Binder variants against PqqD

The target is Coenzyme PQQ synthesis protein D (PqqD) from Actinomycetes.

Target sequence: MPDLARLDPAFPPVRPSRHVRATVTDDGAMLLDLRGRGRWYALPASGARWWRHLAAGATADQAAEAVAAHYRIDPTRVRADIQAMVADLLSRGLLEIVGRKRRRWWPW

Starting binder: MKKTEEQIEEIMDEATEIAEEIGEDSPEQILEGAEAISKFLKKKGLPIELDVPPFLKGELKEVLKFFKFFLLNQ

Modelled complex:
């Protein structure tokens, strides 16, 4: 069951990695993994807006909807592109998955 | 490895030219540009990885403008 590609179309429960330092502005974001080799990861303004919502406690899907509303873009299109970004950020360790089974203390 | 403002400007102008040559009209072009620019910047001693969701045209160039501003104001 750990294959993320087989999950429901809703985004997996992700949060910013605790080892990431982020500089977020309206024009973009620079992310640094504090355990990394000093490499910066750059997000454009749209990705920075998504990240800001996520860091403030939104789900990945809620953050994607906020971005779609802000730019007046089809939410289905934005979700597809955000899914690719989430997969990439997970592979880089800049996001982490909140353990689904261990996090059943929801429904918050 | 210090770089002058003139060196940073020149490097970032070249990176922008790479984005313009490849184009940003499709998701494939945006990803190709991000990869090419990341390799170029790494070669110039600026280790950045560009993670550009491709739902808006021109965002790769805007990320480069933001990165240039970030470098010049450190």
């Amino acid at each position: 069951m750990p294959d993320l590609a087989r999950l429901d179309p809703a985004f997996p429960p992700v949060r910013p990695s605790r080892h990431v330092r982020a500089t977020v502005t309206d024009d973009g974001a620079m992310l640094l993994d504090l355990r990394g080799r000093g490499r910066w990861y750059a997000l454009p303004a749209s990705g920075a807006r998504w990240w800001r919502h996520l860091a403030a406690g939104a789900t990945a899907d809620q953050a994607a909807e906020a971005v779609a509303a802000h730019y007046r873009i089809d939410p289905t299109r934005v979700r597809a592109d955000i899914q690719a970004m989430v997969a990439d950020l997970l592979s880089r360790g800049l996001l982490e998955i909140v353990g689904r089974k261990r996090r059943r203390w929801w429904p918050w | 490895m210090k770089k002058t403002e003139e060196q940073i400007e020149e490097i970032m102008d070249e990176a922008t030219e790479i984005a313009e040559e490849i184009g940003e009209d499709s998701p494939e072009q945006i990803l190709e540009g991000a990869e090419a620019i990341s390799k170029f910047l790494k070669k110039k001693g600026l280790p950045i990885e560009l993670d550009v969701p491709p739902f808006l045209k021109g965002e790769l160039k805007e990320v480069l403008k933001f990165f240039k501003f970030f470098l010049l104001n450190q």

Every structure and outcome here is a computed prediction, not a measurement.

(1) Problem: Estimate whether the binder mutation p.Leu50Thr improves, impairs or maintains predicted binding. Solution: It likely impairs it, so the starting binder remains the incumbent, the best design so far. Leu50, in the binder's strand, only grazes target Ala42, and the variant cannot be placed reliably on the target. So faint a contact does not explain the loss.

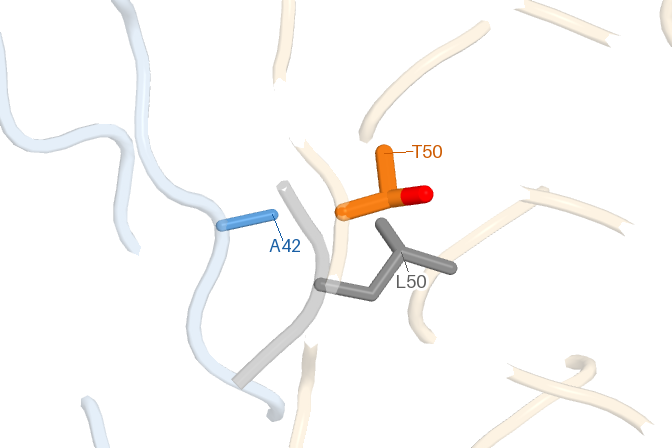
The p.Leu50Thr site with target Ala42, showing the old side chain in gray, the new one in orange and the target in blue. The close-ups each come from a single predicted structure, whose polar contacts are dashed; the description keeps to bonds found in a majority of the models.

(2) Problem: Is modelled binding tighter or looser after p.Glu59Pro? Solution: Looser. Glu59, in the binder's third helix, rests against target Pro44 and hydrogen bonds to Ser46. The variant has no dependable docking position, perhaps because proline cannot offer that bond and may strain the helix.

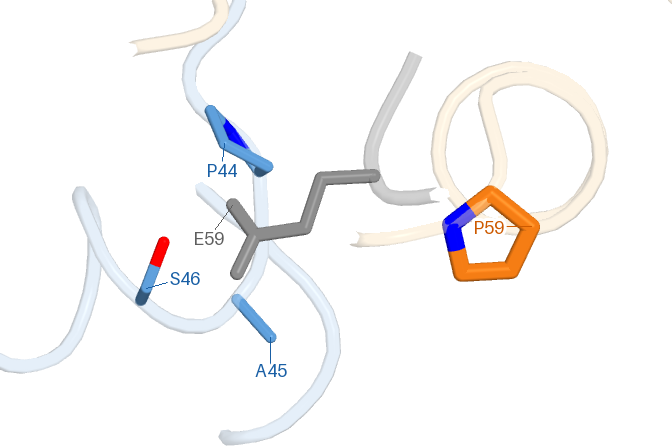
The p.Glu59Pro site with target Pro44, Ala45 and Ser46.

(3) Problem: Is predicted binding better after p.Leu56Gly, or not? Solution: No, it is far worse. Binder loop residue Leu56 lies against target Tyr71 and Ile73, and without it the binder's placement is uncertain. Glycine presumably gives up that hydrophobic contact and loosens the loop.

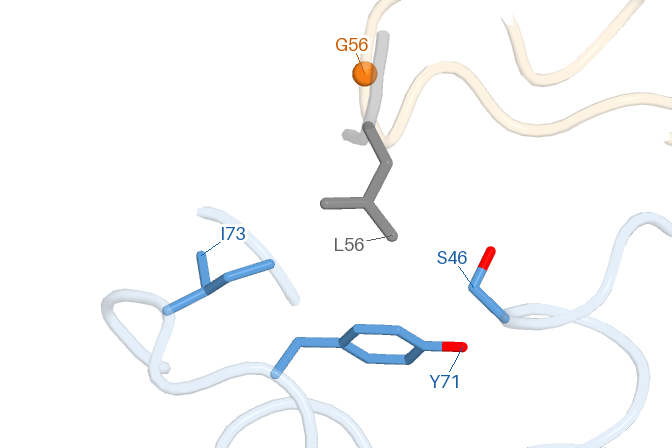
The p.Leu56Gly site with target Ser46, Tyr71 and Ile73.

(4) Problem: A quick check on p.Phe70Leu: predicted gain, loss or wash? Solution: Loss. Phe70, in the binder's third helix, covers target Met30 and Trp40. No convincing complex emerges with leucine, whose branched shape may fit this patch less well than a flat ring.

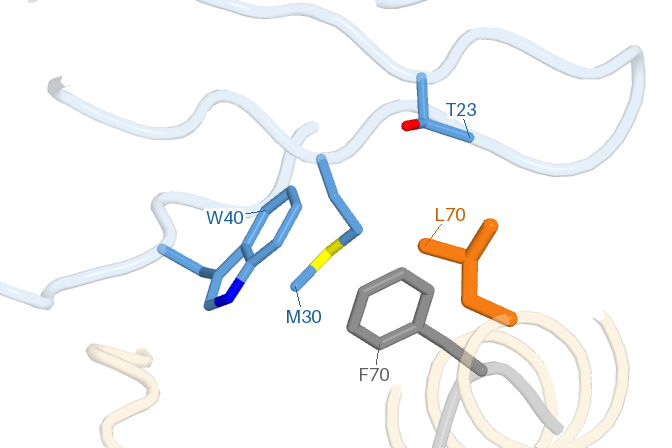
The p.Phe70Leu site with target Thr23, Met30 and Trp40.

(5) Problem: True or false: relative to the incumbent, p.Ile48Leu is expected to favor binding. Solution: False; it is expected to disfavor it. Ile48, just before the binder's strand, nestles against target Met30, Trp40 and Ala42. Leucine is the same size yet leaves the docking unresolved, suggesting that the position of the branch matters.

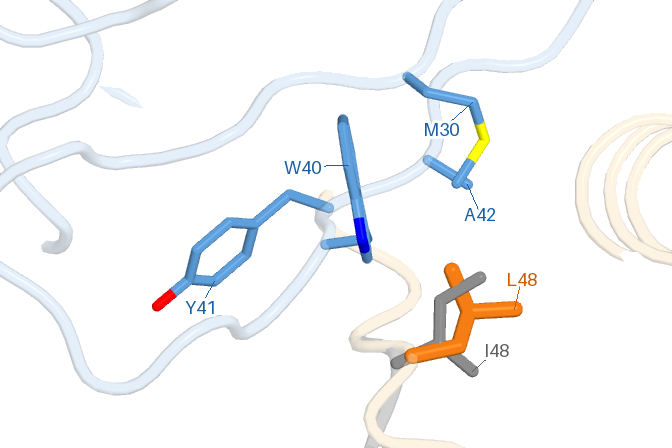
The p.Ile48Leu site with target Met30, Trp40, Tyr41 and Ala42.

(6) Problem: Estimate whether p.Asp51Asn with p.Glu59Asp improves, impairs or maintains predicted binding. Solution: The pair likely maintains it, and the incumbent stays. In the binder's strand, Asn51 replaces a like-charge approach to target Asp88 with a hydrogen bond, while binder Asp59 keeps the contacts with target Pro44 and Ser46. Both mutations may be neutral, or their effects may cancel.

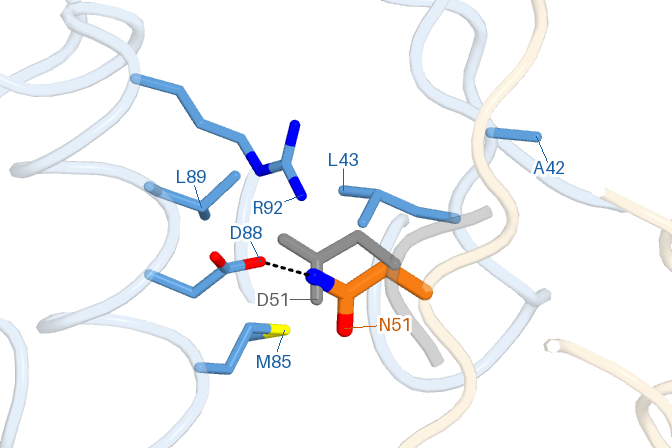
The p.Asp51Asn site with target Ala42, Leu43 and Asp88.

(7) Problem: Tighter or looser predicted binding after p.Phe70Tyr? Solution: Much looser. Tyrosine adds only a hydroxyl to the binder ring that meets target Met30 and Trp40, yet no trustworthy bound arrangement results. The site may lack room for a longer side chain.

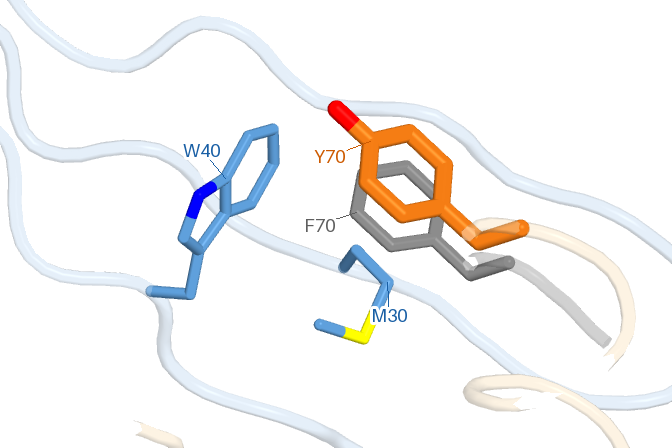
The p.Phe70Tyr site with target Met30 and Trp40.

(8) Problem: Is computed binding better after p.Asp51Ile, or not? Solution: Yes, far better, and this variant becomes the incumbent. Binder Ile51 keeps the backbone hydrogen bond to target Ala42 and the contact with Leu43, and adds packing against target Tyr41, Met85 and Leu89. Binder Ile48 also reaches Tyr41, though binder Phe55 loses a backbone hydrogen bond to target Asp81. Asparagine likewise removes the charge near target Asp88, without benefit in its paired variant, so hydrophobic filling is the likelier cause.

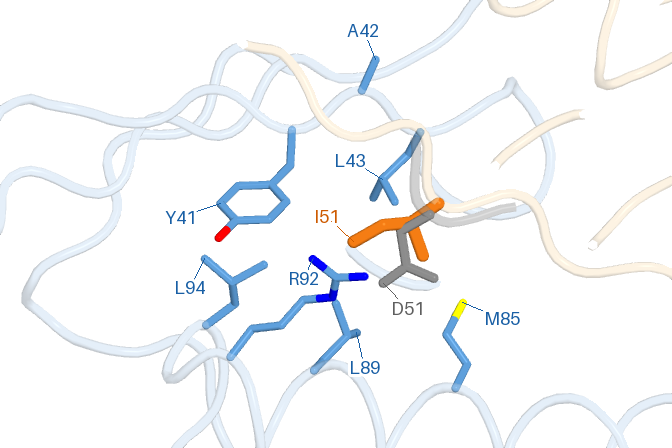
The p.Asp51Ile site with target Tyr41, Leu43, Met85 and Leu89.

(9) Problem: A quick check on p.Pro53Asn with p.Glu59Trp: predicted gain, loss or wash? Solution: A large loss. Binder loop residue Pro53 sits against target Pro44 and Met85, whereas asparagine only skims the surface. Binder Trp59 forfeits the hydrogen bonds to target Ser46 and scarcely reaches Pro44, and binder Phe55 and Leu56 lose some packing. Neither mutation can be blamed alone.

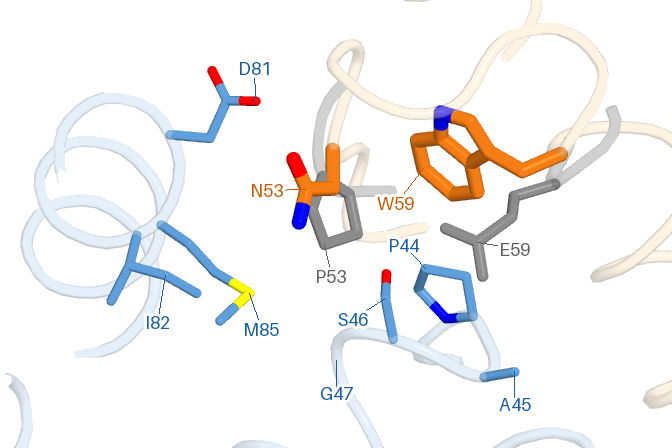
The p.Pro53Asn and p.Glu59Trp sites with target Pro44, Ser46, Asp81 and Met85.

(10) Problem: True or false: p.Phe55Glu is predicted to bind better than the incumbent. Solution: False; it is predicted to bind far worse. Phe55, in the binder's loop, contacts target Ser46, Val67, Ile73, Val78 and Asp81. Glutamate makes backbone hydrogen bonds to target Arg77 and Asp81 but abandons the nonpolar residues, which probably need a large hydrophobic partner. Binder Pro53 and Leu56 also lose contact with target Met85 and Tyr71, respectively.

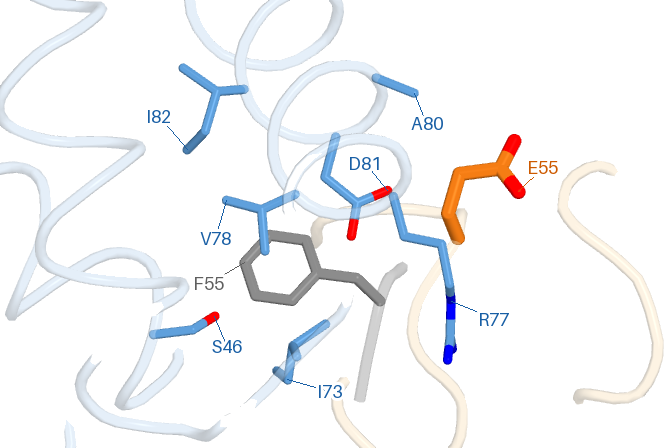
The p.Phe55Glu site with target Ile73, Arg77, Val78 and Asp81.

(11) Problem: Estimate whether p.Pro47Asp with p.Phe70His improves, impairs or maintains modelled binding. Solution: The pair likely improves it, and both mutations enter the incumbent. In a binder loop, Pro47 brushes target Arg39 and Trp40, and aspartate brushes only Trp40. Binder His70 keeps the contact with target Met30 but drops Trp40. These contacts do not explain the gain, and neither mutation is tested alone.

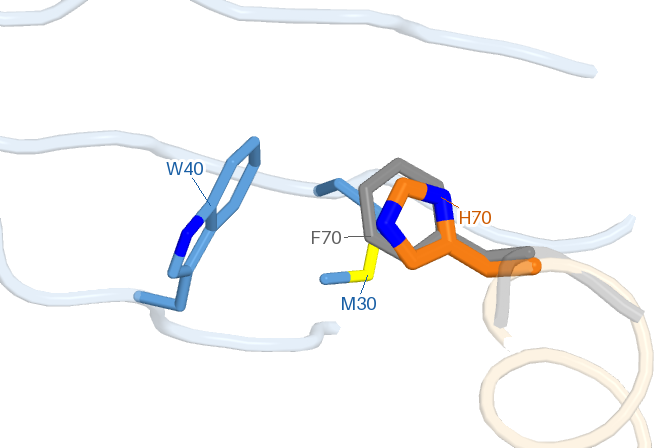
The p.Phe70His site with target Met30 and Trp40.

(12) Problem: Is binding expected to be tighter or looser after p.Glu59Met? Solution: Much looser. Binder Met59 still leans on target Pro44 but loses glutamate's hydrogen bonds to the Ser46 side chain and backbone, while binder Val52 slips off Pro44. A new salt bridge from binder Glu49 to target Arg39 does not compensate. Since aspartate appears tolerated at position 59, the carboxylate is probably what counts.

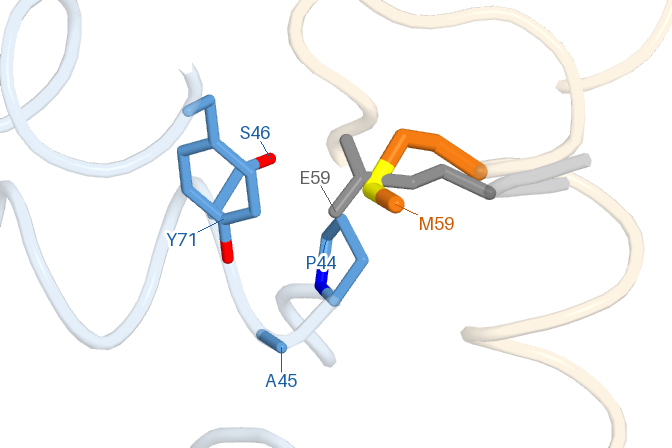
The p.Glu59Met site with target Pro44, Ala45 and Ser46.

(13) Problem: Is modelled binding better after p.Val52Ala, or not? Solution: No, it is much worse. Val52, in the binder's loop, presses on target Pro44, which alanine hardly reaches. Binder Phe55 and Glu59 also lose packing against target Ser46, so valine may help position its neighbors.

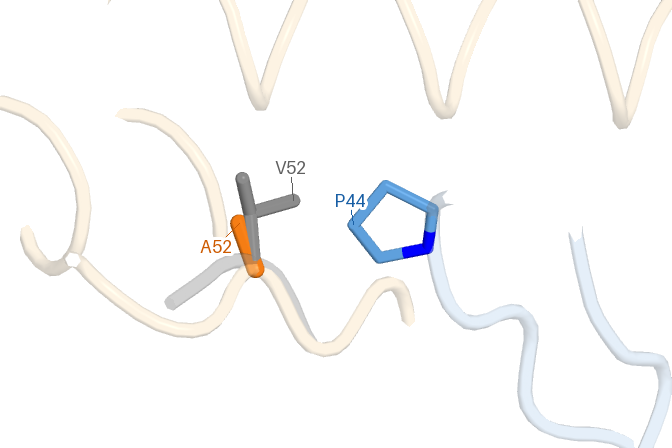
The p.Val52Ala site with target Pro44.

(14) Problem: A quick check on p.Ile51Met: computed gain, loss or wash? Solution: A heavy loss. Binder Met51 retains target Tyr41, Leu43, Leu89 and the backbone bond to Ala42, but trades Met85 for Arg92. That modest shift hardly accounts for the outcome. Isoleucine's compact, beta-branched shape may suit the strand better than flexible methionine.

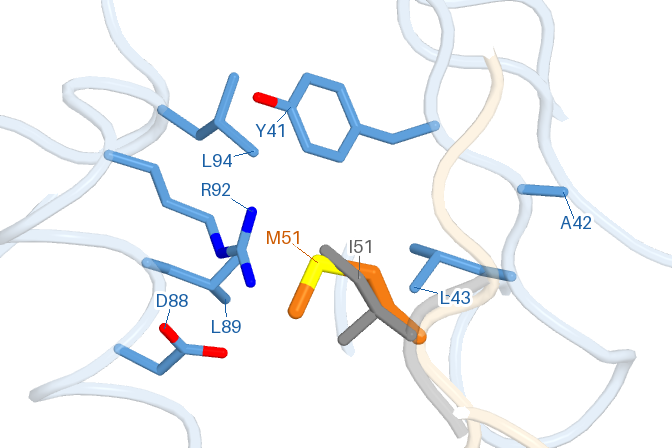
The p.Ile51Met site with target Tyr41, Leu43, Leu89 and Arg92.

(15) Problem: True or false: relative to the incumbent, p.Phe66Lys favors predicted binding. Solution: False; the prediction is strongly unfavorable. Phe66, in the binder's third helix, lies across target Asp27, Gly28, Ala29 and Met30. Lysine hydrogen bonds to target Thr25 but packs only against Gly28. Although binder His70 gains contact with target Trp40, the broad ring seems hard to replace.

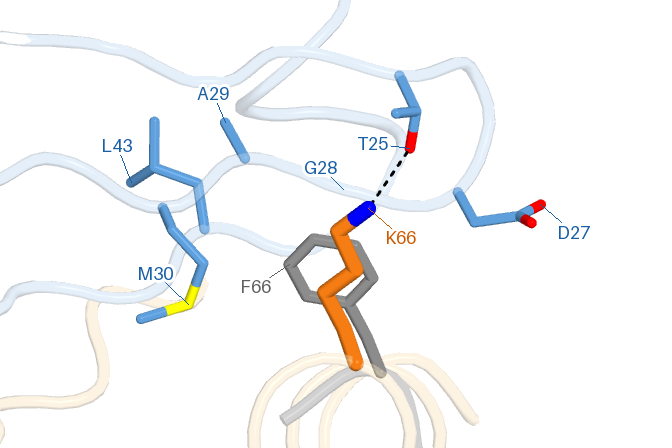
The p.Phe66Lys site with target Thr25, Asp27, Gly28, Ala29 and Met30.

(16) Problem: Estimate whether p.Glu49Phe improves, impairs or maintains computed binding. Solution: It likely impairs it. In the binder's strand, Phe49 preserves the backbone hydrogen bonds to target Trp40 and Ala42 and adds contact with Arg39, but sacrifices the salt bridge to Arg92. That lost pairing is a plausible cause, along with contacts shed by binder Val52 and Glu59.

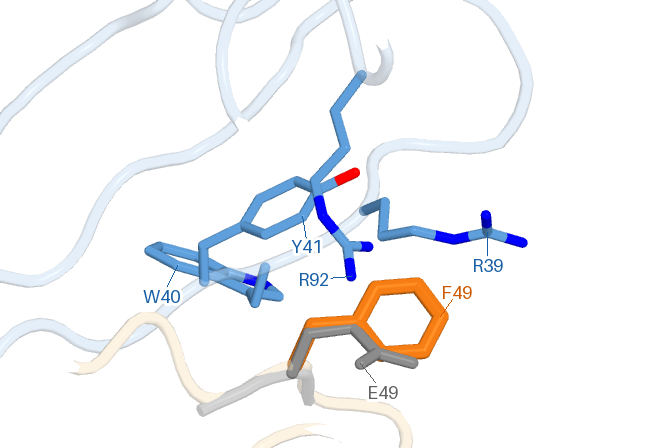
The p.Glu49Phe site with target Arg39, Trp40, Tyr41 and Arg92.

(17) Problem: Tighter or looser modelled binding after p.Phe55Trp? Solution: Tighter, and the variant becomes the incumbent. Binder Trp55 keeps target Ser46, Val67, Val78 and Ile82, adds Trp50, Ile73 and Met85, and hydrogen bonds to Ser46. The larger ring apparently fills the site well enough to outweigh its lost contacts with target Arg77 and Asp81, and binder Ile51's with Met85.

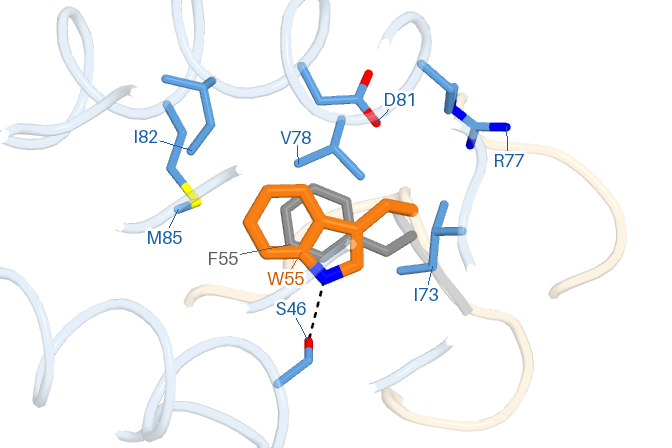
The p.Phe55Trp site with target Ser46, Ile73, Val78, Ile82 and Met85.

The best design overall carries p.Pro47Asp, p.Asp51Ile, p.Phe55Trp and p.Phe70His. It is predicted to bind far better than the start, with a confidently modelled interface in which binder Asp47 and Glu49 both form salt bridges to target Arg39.

Final binder: MKKTEEQIEEIMDEATEIAEEIGEDSPEQILEGAEAISKFLKKKGLDIELIVPPWLKGELKEVLKFFKFHLLNQ

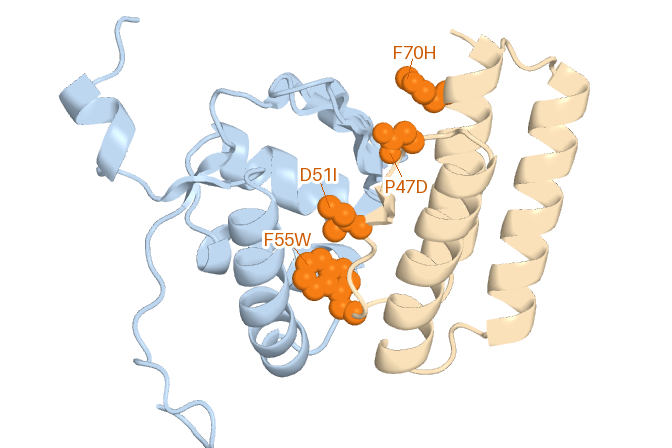
The final complex, with the target in pale blue, the binder in pale orange and side chains that differ from the start as orange spheres.

Against PqqD, the predictions favor a binder strand that pairs with the backbone of target Trp40 and Ala42. Around that pairing they favor isoleucine at binder positions 48 and 51 for hydrophobic packing, and glutamate at 49 facing target Arg92. In the binder loop that follows, they favor keeping Val52, Leu56 and probably Pro53, with tryptophan at 55 reaching among the target's helices. In the binder's third helix, they favor a carboxylate at 59 for target Ser46, phenylalanine at 66 and a compact ring at 70 beside target Met30, though histidine there is supported only alongside binder Asp47.

The predictions disfavor charges at binder positions 51, 55 and 66, smaller side chains at 52 and 56, and nonpolar replacements for the glutamates at 49 and 59. They also warn against threonine at 50 and against seemingly mild swaps: leucine at 48, methionine at 51, and leucine or tyrosine at 70.